Designing a minibinder for a Ferrimicrobium transcriptional regulator

The target is the colanic acid/biofilm transcriptional regulator from Ferrimicrobium; the sequence shown may be one domain of it.

Target sequence: MVKSNTVPLSHSAYVSIRSAIVSLAIEPGSFLLDRDIADLVGASRTPVREALARLEVEGWLESVPRKGYRVRLIDFGELPEVSEMIASLEAAAATRLAKTPNAVVFSMLRELNEQMVAGVEHENPDEFILLDDRFHRVLLGEAAHYPLSGGVYALLVDQLHRARLMMPPTVAEQDHHVNEHRLLILSMELGDSQAASLLSRSHRMRIVERLSRLMVQGHEADESAPAGQLIVPRPKSRMSLRRLRETRQEP

Starting binder sequence: MTPEERARADFDKLLDMLRSGEIKSMNEFFDAVEEGVESNSFETFAFLIEFVADLDPDDFEDLLRRR

A model of the two together, with the target as the first chain:
């Protein structure tokens, strides 16, 4: 029983704010003041300030002199590097599963992929991206559960996740993605570690290649947008901050 | 034929089936790739996967639209 184990307030604030940034509930370019966040989450300014400082170190926020913290815009120049790190970790995991097949893992991957197929039929790209993150976490296996390796992996995936939500996949892209999952699982079941590694890597890198292509197209269409920054209008409101408060109040 | 040459021939045949309408969807294309596993050597399948991995969603939309 973990009733005596309490989570520090700075960690709780950190998780809540990070989740809101990743989900786009707090928009890129927004300014965050410790007092406003503290009021919203019902915490003092000290743990909130600590959470904001951590978010800056992790690349979610940037300090602006005399103005506080600003949520960083998505750096599409950096995403290929982030994706390469993710792809390398996942390719290693796919190789391990090909060399030591695990029917329970393959069943879990197939179940997640079937849920993703159902989401394509319902045209819900946000849910598709969430299920895909779960698929890849299951693929990563034991490493996803350790604080260091799981934490580093989750941070990398969350950076990519925000970009994917900004430019969600089309139905055709979702169909292709789930079919690549089918071949990945098959290659691992057959013990083909080279195919599993290759397919896992190309599958992950396709996401960032698509995002980079859309970034170029969006920049050419909107001359007012800075290079490396793609702003896709999505309905956003102050309800984003309300959603953060509601998430904190529901244990 | 080398495994790579066999994989190329198999891949080209699957593309022709997609162009002709014999394969009607992306799902059927991938079904056919999976069925080929039983008839191909391990090395041939690895090359086939490399060729299939080069297709992106736009390639499939183009192939399916032109039927």
């Amino acid at each position: 029983m973990v009733k005596s184990n309490t989570v520090p307030l700075s960690h709780s604030a950190y998780v809540s704010i990070r989740s809101a940034i990743v989900s786009l509930a707090i928009e890129p370019g927004s300014f965050l003041l410790d007092r406003d966040i503290a009021d919203l989450v019902g915490a003092s300014r000290t743990p909130v300030r600590e959470a904001l400082a951590r978010l800056e170190v992790e690349g979610w926020l940037e300090s602006v002199p005399r103005k506080g913290y600003r949520v960083r815009l998505i750096d599409f120049g950096e995403l290929p590097e982030v994706s390469e790190m993710i792809a390398s970790l996942e390719a290693a995991a796919a190789t391990r599963l090909a060399k030591t097949p695990n029917a329970v893992v393959f069943s879990m991957l197939r179940e997640l992929n079937e849920q993703m197929v159902a989401g394509v039929e319902h045209e819900n790209p946000d849910e598709f991206i969430l299920l895909d993150d779960r698929f890849h976490r299951v693929l990563l296996g034991e490493a996803a559960h350790y604080p260091l390796s799981g934490g580093v992996y989750a941070l990398l995936v969350d950076q990519l996740h925000r970009a994917r939500l900004m430019m969600p996949p089309t139905v055709a892209e979702q169909d292709h993605h789930v079919n690549e999952h089918r071949l990945l699982i098959l290659s691992m079941e057959l013990g083909d570690s080279q195919a599993a590694s290759l397919l896992s890597r190309s599958h992950r890198m396709r996401i960032v290649e698509r995002l980079s292509r859309l970034m170029v197209q969006g920049h050419e269409a909107d001359e007012s947008a800075p290079a490396g920054q793609l702003i896709v209008p999505r309905p956003k409101s102050r309800m984003s901050l309300r959603r953060l408060r509601e998430t904190r109040q529901e244990p | 034929m080398t495994p790579e040459e066999r994989a190329r021939a198999d891949f080209d045949k699957l593309l022709d089936m997609l162009r002709s309408g014999e394969i009607k969807s992306m799902n059927e294309f991938f079904d056919a790739v999976e069925e080929g596993v039983e008839s191909n050597s391990f090395e041939t399948f690895a090359f086939l996967i490399e060729f299939v991995a080069d297709l992106d969603p736009d390639d499939f939309e183009d192939l399916l639209r032109r039927r």

Every structure and every change in binding described here comes from computer prediction, and nothing was measured in a laboratory.

The first variant makes three swaps in the starting binder: M26Q on helix 2, I49V on helix 3 and P57A at the start of helix 4. How does it compare with the start? Result: it is predicted to bind better, so all three swaps are carried forward into the parent sequence. M26 packs on the target's D175 and H176. Q26 keeps both contacts and adds hydrogen bonds to N179 and to the backbone of H176. V49 exchanges L183 for A195 while holding L199, and A57 keeps E173 and H176 and gains A172. A polar side chain probably suits the polar surface around position 26, but the three swaps are not separated.

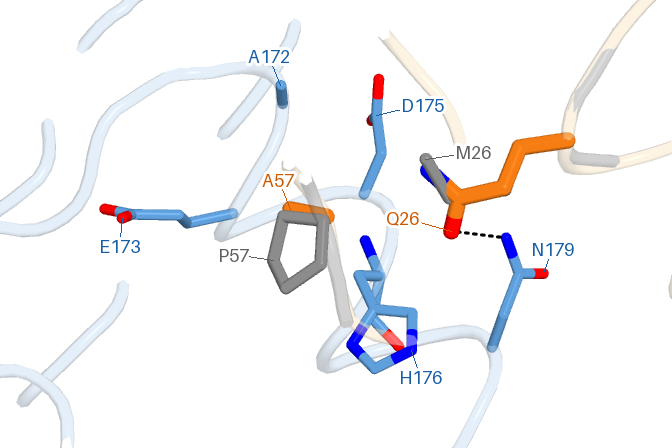
M26Q and P57A, with the old side chains gray, the new ones orange and the target's A172, E173, D175, H176 and N179 blue; the old binder is laid onto the new pose. Only one of the repeated predictions is pictured each time, with dashes for its possible hydrogen bonds; the text goes by what most predictions agree on, which may be fewer bonds.

Now take E34S on helix 2 with E43D and V49L on helix 3. What do they do to the parent sequence? Result: the variant is predicted to bind far more weakly, and the parent stays. E34 forms a salt bridge with the target's R182 and packs on L186, whereas S34 makes only marginal contact there. L49 regains L183 but gives up A195, and the binder's V33 loses L183. Residue 43 faces no target residue before or after. Serine is probably too small to fill the space at 34, though V49L may share the blame.

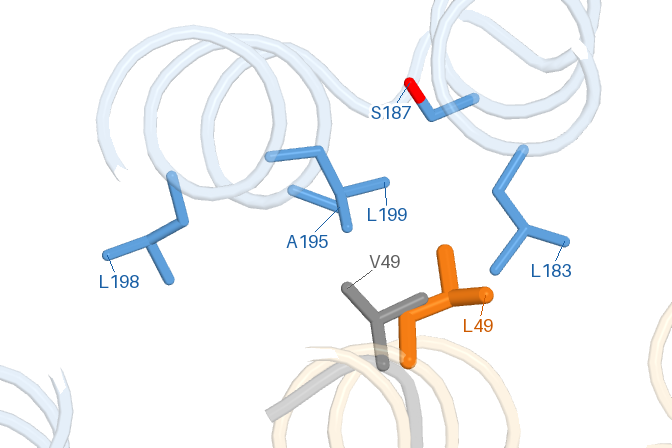
V49L in close-up, with the target's L183, S187, A195, L198 and L199.

Suppose the parent sequence takes F51D and D54H on helix 3 and E61W on helix 4. Is that tolerated? Result: the calculation strongly disfavors it. The model no longer places the binder with confidence, so there are no new contacts to interpret. In the parent, E61 packs on the target's A172, while F51 and D54 have no steady target contact. One possibility is that a charged aspartate in place of the large, greasy F51 unsettles the binder itself, but the contacts cannot show this.

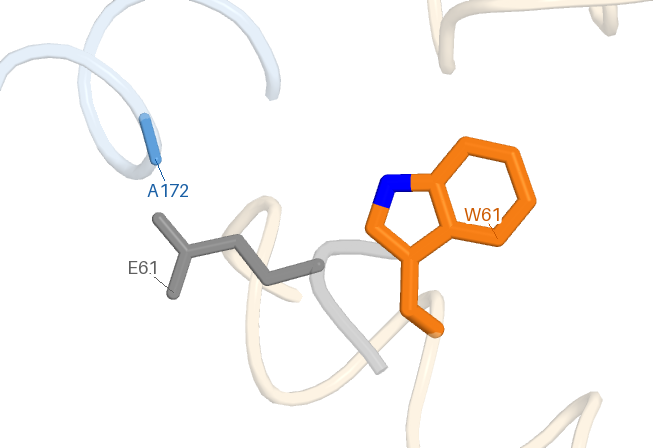
E61W in close-up near the target's A172, with the variant laid onto the earlier design's pose.

The next variant changes four helix 3 residues: F45E, E50K, F51L and D54E. Does the parent sequence gain or lose? Result: computed binding goes down sharply. F45 packs on the target's L190, but E45 sits against Q194 instead. K50 loses the contact E50 has with L198, and F42 also comes away from L190. L51 only grazes L183, and residue 54 stays clear of the target. The binder's E38 does gain L186. A charged side chain at 45 is likely a poor match for greasy L190, though the four swaps cannot be told apart.

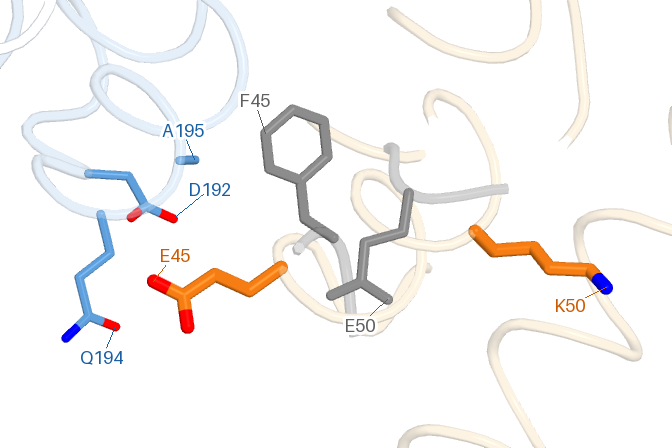
F45E and E50K near the target's D192, Q194 and A195, with the old binder laid onto the new pose.

What if E50W is the only swap? Result: the variant is predicted to bind worse, and since nothing else changes, the loss belongs to this swap. Tryptophan still packs on L198, as E50 does, while V33 on helix 2 loses its contact with L183. Perhaps the bulky ring is harder to accommodate than glutamate, but the contacts explain only part of the drop.

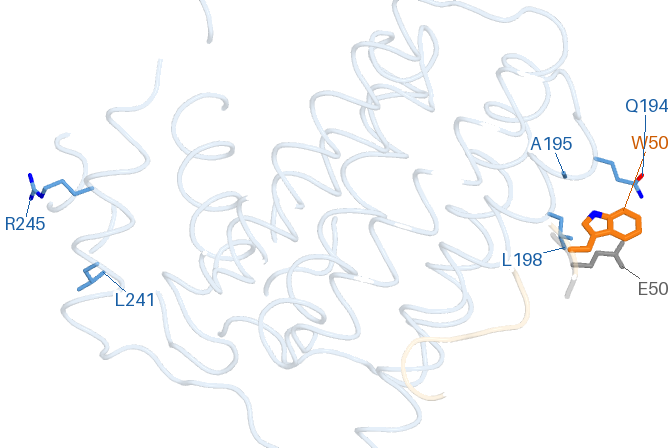
E50W in close-up, with the target's Q194, A195, L198, L241 and R245.

Consider Q26L on helix 2, D56N in the loop before helix 4, and F60Y on helix 4. How does this trio fare? Result: it is predicted to be strongly deleterious. Q26 packs on the target's D175 and H176 and hydrogen-bonds to N179 and the backbone of H176; L26 keeps only the packing on H176. N56 has a weaker hold on R206 than D56, and Y60 still packs on H176. Leucine's side chain cannot form hydrogen bonds, which probably contributes, but D56N may matter as well.

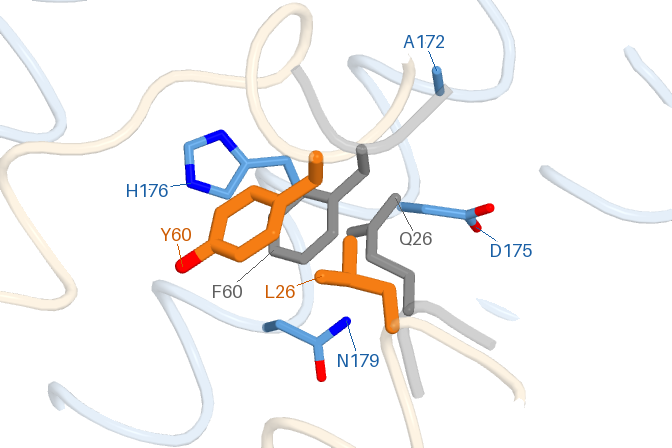
Q26L and F60Y in close-up, with the target's A172, D175, H176 and N179.

D54 lies near the end of helix 3. What does D54G do on its own? Result: it is predicted to be neutral, and the parent sequence is kept. Neither aspartate nor glycine has a steady target contact here, which fits the lack of effect. The one recorded difference is elsewhere, where the binder's F30 picks up packing on H176.

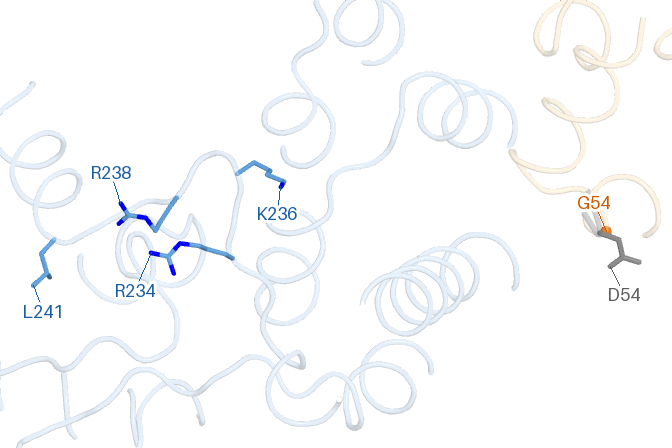
D54G in close-up, with the target's R234, K236, R238 and L241.

Another helix 3 variant combines F45E, E50H, V52M and A53L. Do larger side chains at 52 and 53 help the parent sequence? Result: the variant is disfavored by the calculation. M52 does pack on L183, and L53 packs on L198, L199 and S202 while its backbone keeps a hydrogen bond to R206. H50 still packs on L198, and E34 gains packing on R182. Against this, E45 leaves L190 and sits near D192, and D56 loses R206. Repulsion between the negative E45 and D192 may outweigh the added packing, but the swaps came together.

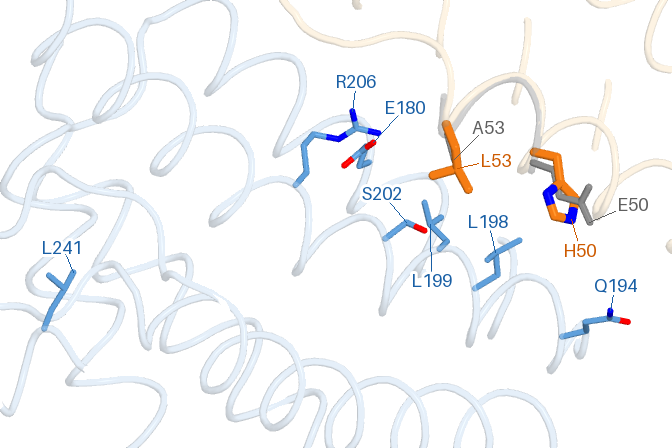
A53L and E50H in close-up, with the target's E180, Q194, L198, L199, S202, R206 and L241.

Can tyrosine stand in for phenylalanine at 45? This variant carries F45Y and F51I on helix 3 and D56E in the loop. Result: it is predicted to bind more weakly than the parent sequence. Y45 gains a hydrogen bond to the backbone of S187 and packs on S187, D192 and A195, but no longer on L190. I51 remains without a steady target contact, and V33 loses L183. D56 packs on the target's R206, while E56 ends up near E209, where two negative charges probably repel. The cost of F45Y alone stays unknown.

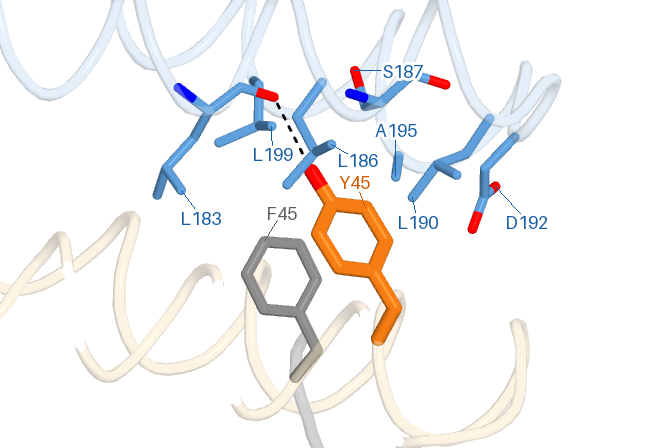
F45Y in close-up, with the target's L183, L186, S187, L190, D192, A195 and L199.

Next come E34D on helix 2, F45K and F47Y on helix 3, and A57Y on helix 4. What becomes of the parent sequence? Result: computed binding falls a long way. D34 keeps the salt bridge with R182 but loses L186, perhaps because aspartate is shorter than glutamate. K45 still packs on L190, Y57 keeps all of A57's contacts, and residue 47 has no steady contact either way. Elsewhere, Q26 loses D175, V33 loses L183, V37 loses L186, and E50 comes close to the like-charged D192. No single swap can be held responsible.

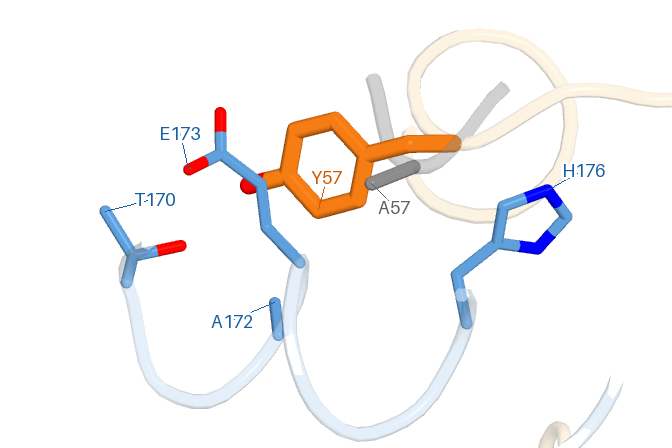
A57Y in close-up, with the target's T170, A172, E173 and H176.

What follows from V37G on helix 2 together with F45H, E50K and D54Q on helix 3? Result: the variant is predicted to bind worse, and the binder shifts on the target. V37 packs on L186 and L190, while G37 has no side chain to cover them, a likely part of the loss. H45 packs on those same two leucines, and K50 forms a salt bridge with D192 and packs on A195. Q26 loses both D175 and its bond to the backbone of H176. Gains at 50 therefore do not rescue this combination.

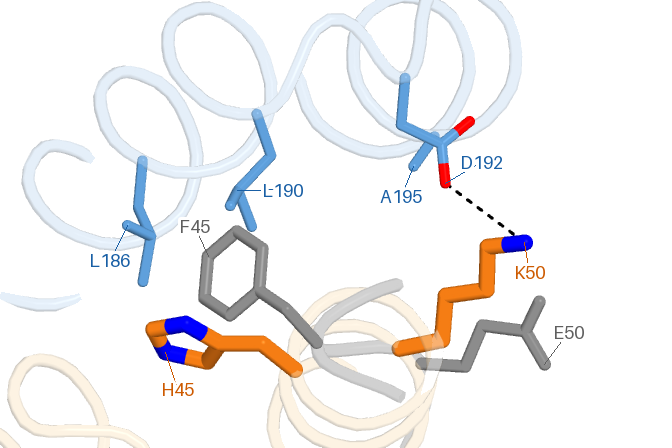
F45H and E50K near the target's L186, L190, D192 and A195, with the old binder laid onto the new pose.

A46 on helix 3 only grazes the target's D192 and A195. What does A46S do by itself? Result: it is predicted to be beneficial, and S46 joins the parent sequence. Serine forms a hydrogen bond to D192. Alanine's side chain cannot, so a small polar group probably suits this spot, and as the only swap it accounts for the gain.

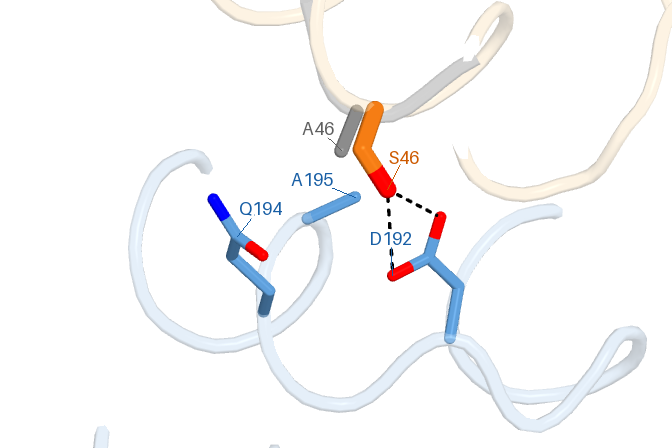
A46S in close-up, with the target's D192, Q194 and A195.

Now V37P on helix 2, F42Y on helix 3 and A57K on helix 4 are made together. Does the updated parent sequence accept them? Result: the variant is predicted to bind much worse, and the model finds no placement it trusts. The parent's V37 packs on L186 and L190, F42 lightly touches L190 and D192, and A57 packs on A172, E173 and H176. Proline tends to disrupt helices, which could explain the failure, but the other two swaps are not cleared.

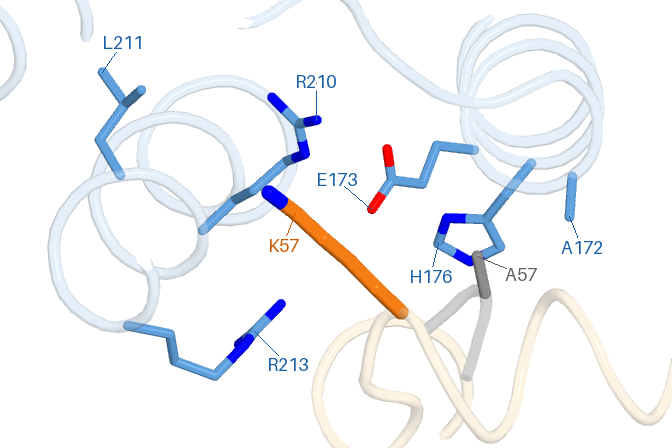
A57K in close-up, with the target's A172, E173, H176, R210, L211 and R213 and the variant laid onto the earlier design's pose.

E34 pairs with the target's R182. What happens if E34L, alone, removes that charge? Result: the swap is predicted to be neutral, so the parent sequence stands. L34 gives up the salt bridge but still packs on R182 and L186 and adds L183, while V33 loses L183. Added greasy contact probably offsets the lost charge pair.

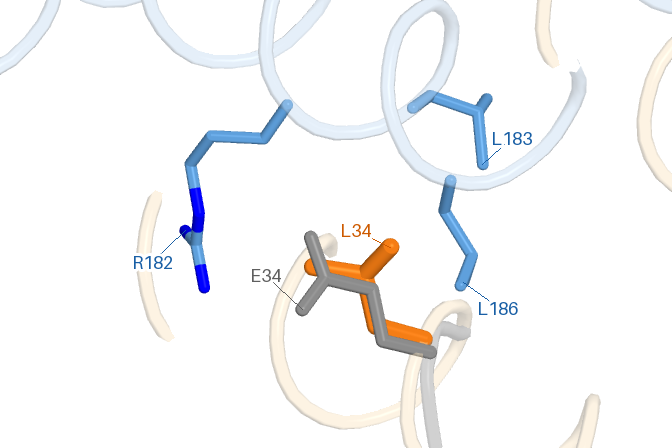
E34L in close-up, with the target's R182, L183 and L186.

The same E34L returns with N27T on helix 2 and F42I and A53S on helix 3. Is the combination different? Result: it is favored by the calculation, and all four swaps enter the parent sequence. T27 keeps the hydrogen bond N27 makes to N179, and S53 keeps the backbone hydrogen bond to R206. I42 packs steadily on D192, which F42 only grazes. L34 makes the same contacts as before. Because E34L alone is neutral, the gain must come from the other swaps or from the combination; the firmer contact at 42 is a possible source.

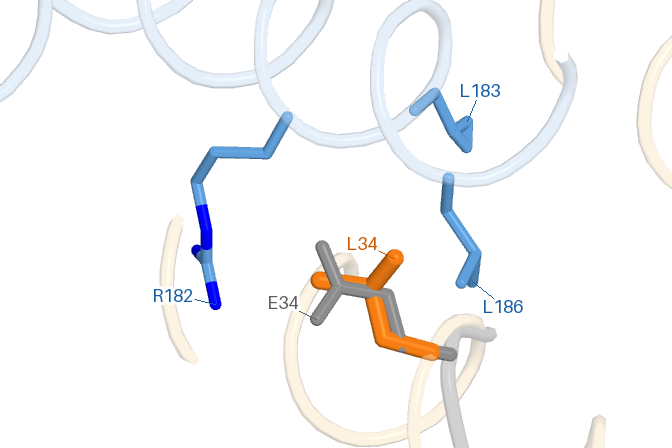
E34L in close-up, from the variant that also carries N27T, F42I and A53S, with the target's R182, L183 and L186.

S39 sits on helix 2 without a steady target contact. Does the longer, polar side chain of S39Q find one? Result: no, and predicted binding is about the same as for the parent sequence, which is retained. Q39 also lacks a steady contact, consistent with a position that matters little to the interface. Q26 loses its hydrogen bond to N179, yet the overall prediction hardly moves.

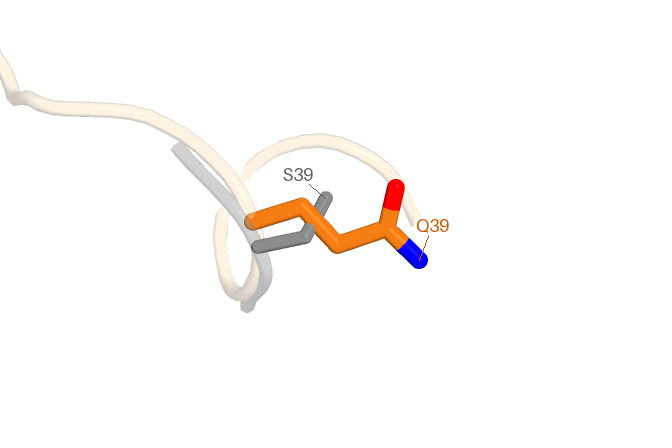
S39Q in close-up, with no target residue near enough to be drawn.

This variant makes four swaps: Q26L and F30L on helix 2, V52T on helix 3 and E61L on helix 4. How well does the parent sequence withstand them? Result: it is predicted to bind far worse, with no reliable placement on the target. In the parent, Q26 bonds to N179 and the backbone of H176, F30 packs on H176, N179 and L183, and E61 packs on A172; V52 barely meets L183. Losing the polar group at 26 is a plausible contributor, but the swaps are not isolated.

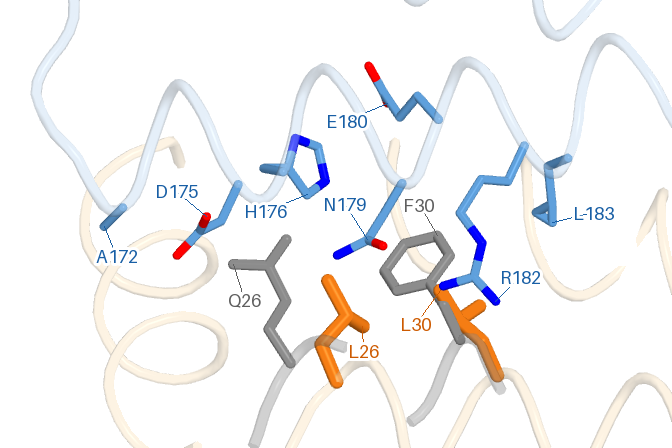
Q26L and F30L in close-up, with the target's A172, D175, H176, N179, E180, R182 and L183 and the variant laid onto the earlier design's pose.

Last, P3A on helix 1, F45H and S46T on helix 3, and F60L on helix 4 are combined. Do they improve the parent sequence? Result: the calculation sees no real change, and the parent is kept. F45 packs on L186, S187 and L190; H45 drops the two leucines but hydrogen-bonds to S187 and D192. T46 keeps the bond to D192 and adds one from its backbone. L60 has a weaker hold on H176 than F60, Q26 loses its bond to N179, and residue 3 stays clear of the target. New polar contacts may be balancing lost greasy ones.

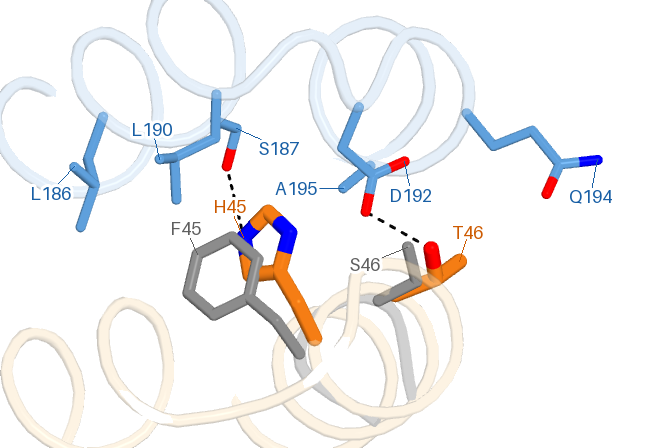
F45H and S46T in close-up, with the target's L186, S187, L190, D192, Q194 and A195.

The best design overall is therefore the parent sequence left after the N27T, E34L, F42I and A53S variant. It also carries M26Q, A46S, I49V and P57A, and it is predicted to bind far better than the start.

Final binder sequence: MTPEERARADFDKLLDMLRSGEIKSQTEFFDAVLEGVESNSIETFSFLVEFVSDLDADDFEDLLRRR

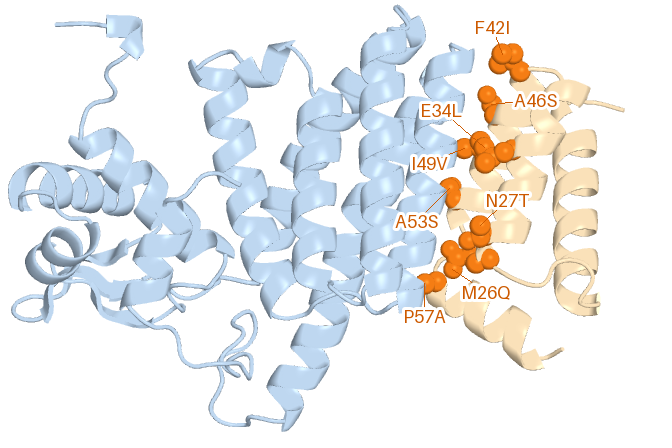
The whole final complex, with the target pale blue, the binder pale orange and the side chains that differ from the start shown as orange spheres.

What does this target want from a binder? On helix 2, the predictions favor a polar side chain at 26 that can bond to N179 and the backbone of H176; both variants with leucine there fare far worse, though never alone. Position 27 keeps its bond to N179 as asparagine or threonine. Position 34 should be long enough to pack on L186: glutamate and leucine score alike, while the variants with serine or aspartate do badly. V37 covers L186 and L190, and glycine and proline there appear only in losing variants.

On helix 3, position 45 meets a greasy patch around L190. Phenylalanine serves well, histidine is tolerated in one combination, and glutamate or lysine appears only in losing ones. Serine at 46, bonding to D192, is the clearest single gain. Glutamate at 50 is better left in place, since tryptophan alone is harmful and the lysine and histidine variants also lose. Valine at 49 and isoleucine at 42 belong to winning combinations, so their own shares are unknown.

Near helix 4, D56 suits the positive R206, and small A57 sits well against A172, E173 and H176. Positions 39 and 54 offer little to gain. Above all, the predictions favor matching greasy side chains to the target's leucines and polar ones to D192, H176 and N179, and keeping negative charge away from D192 and E209.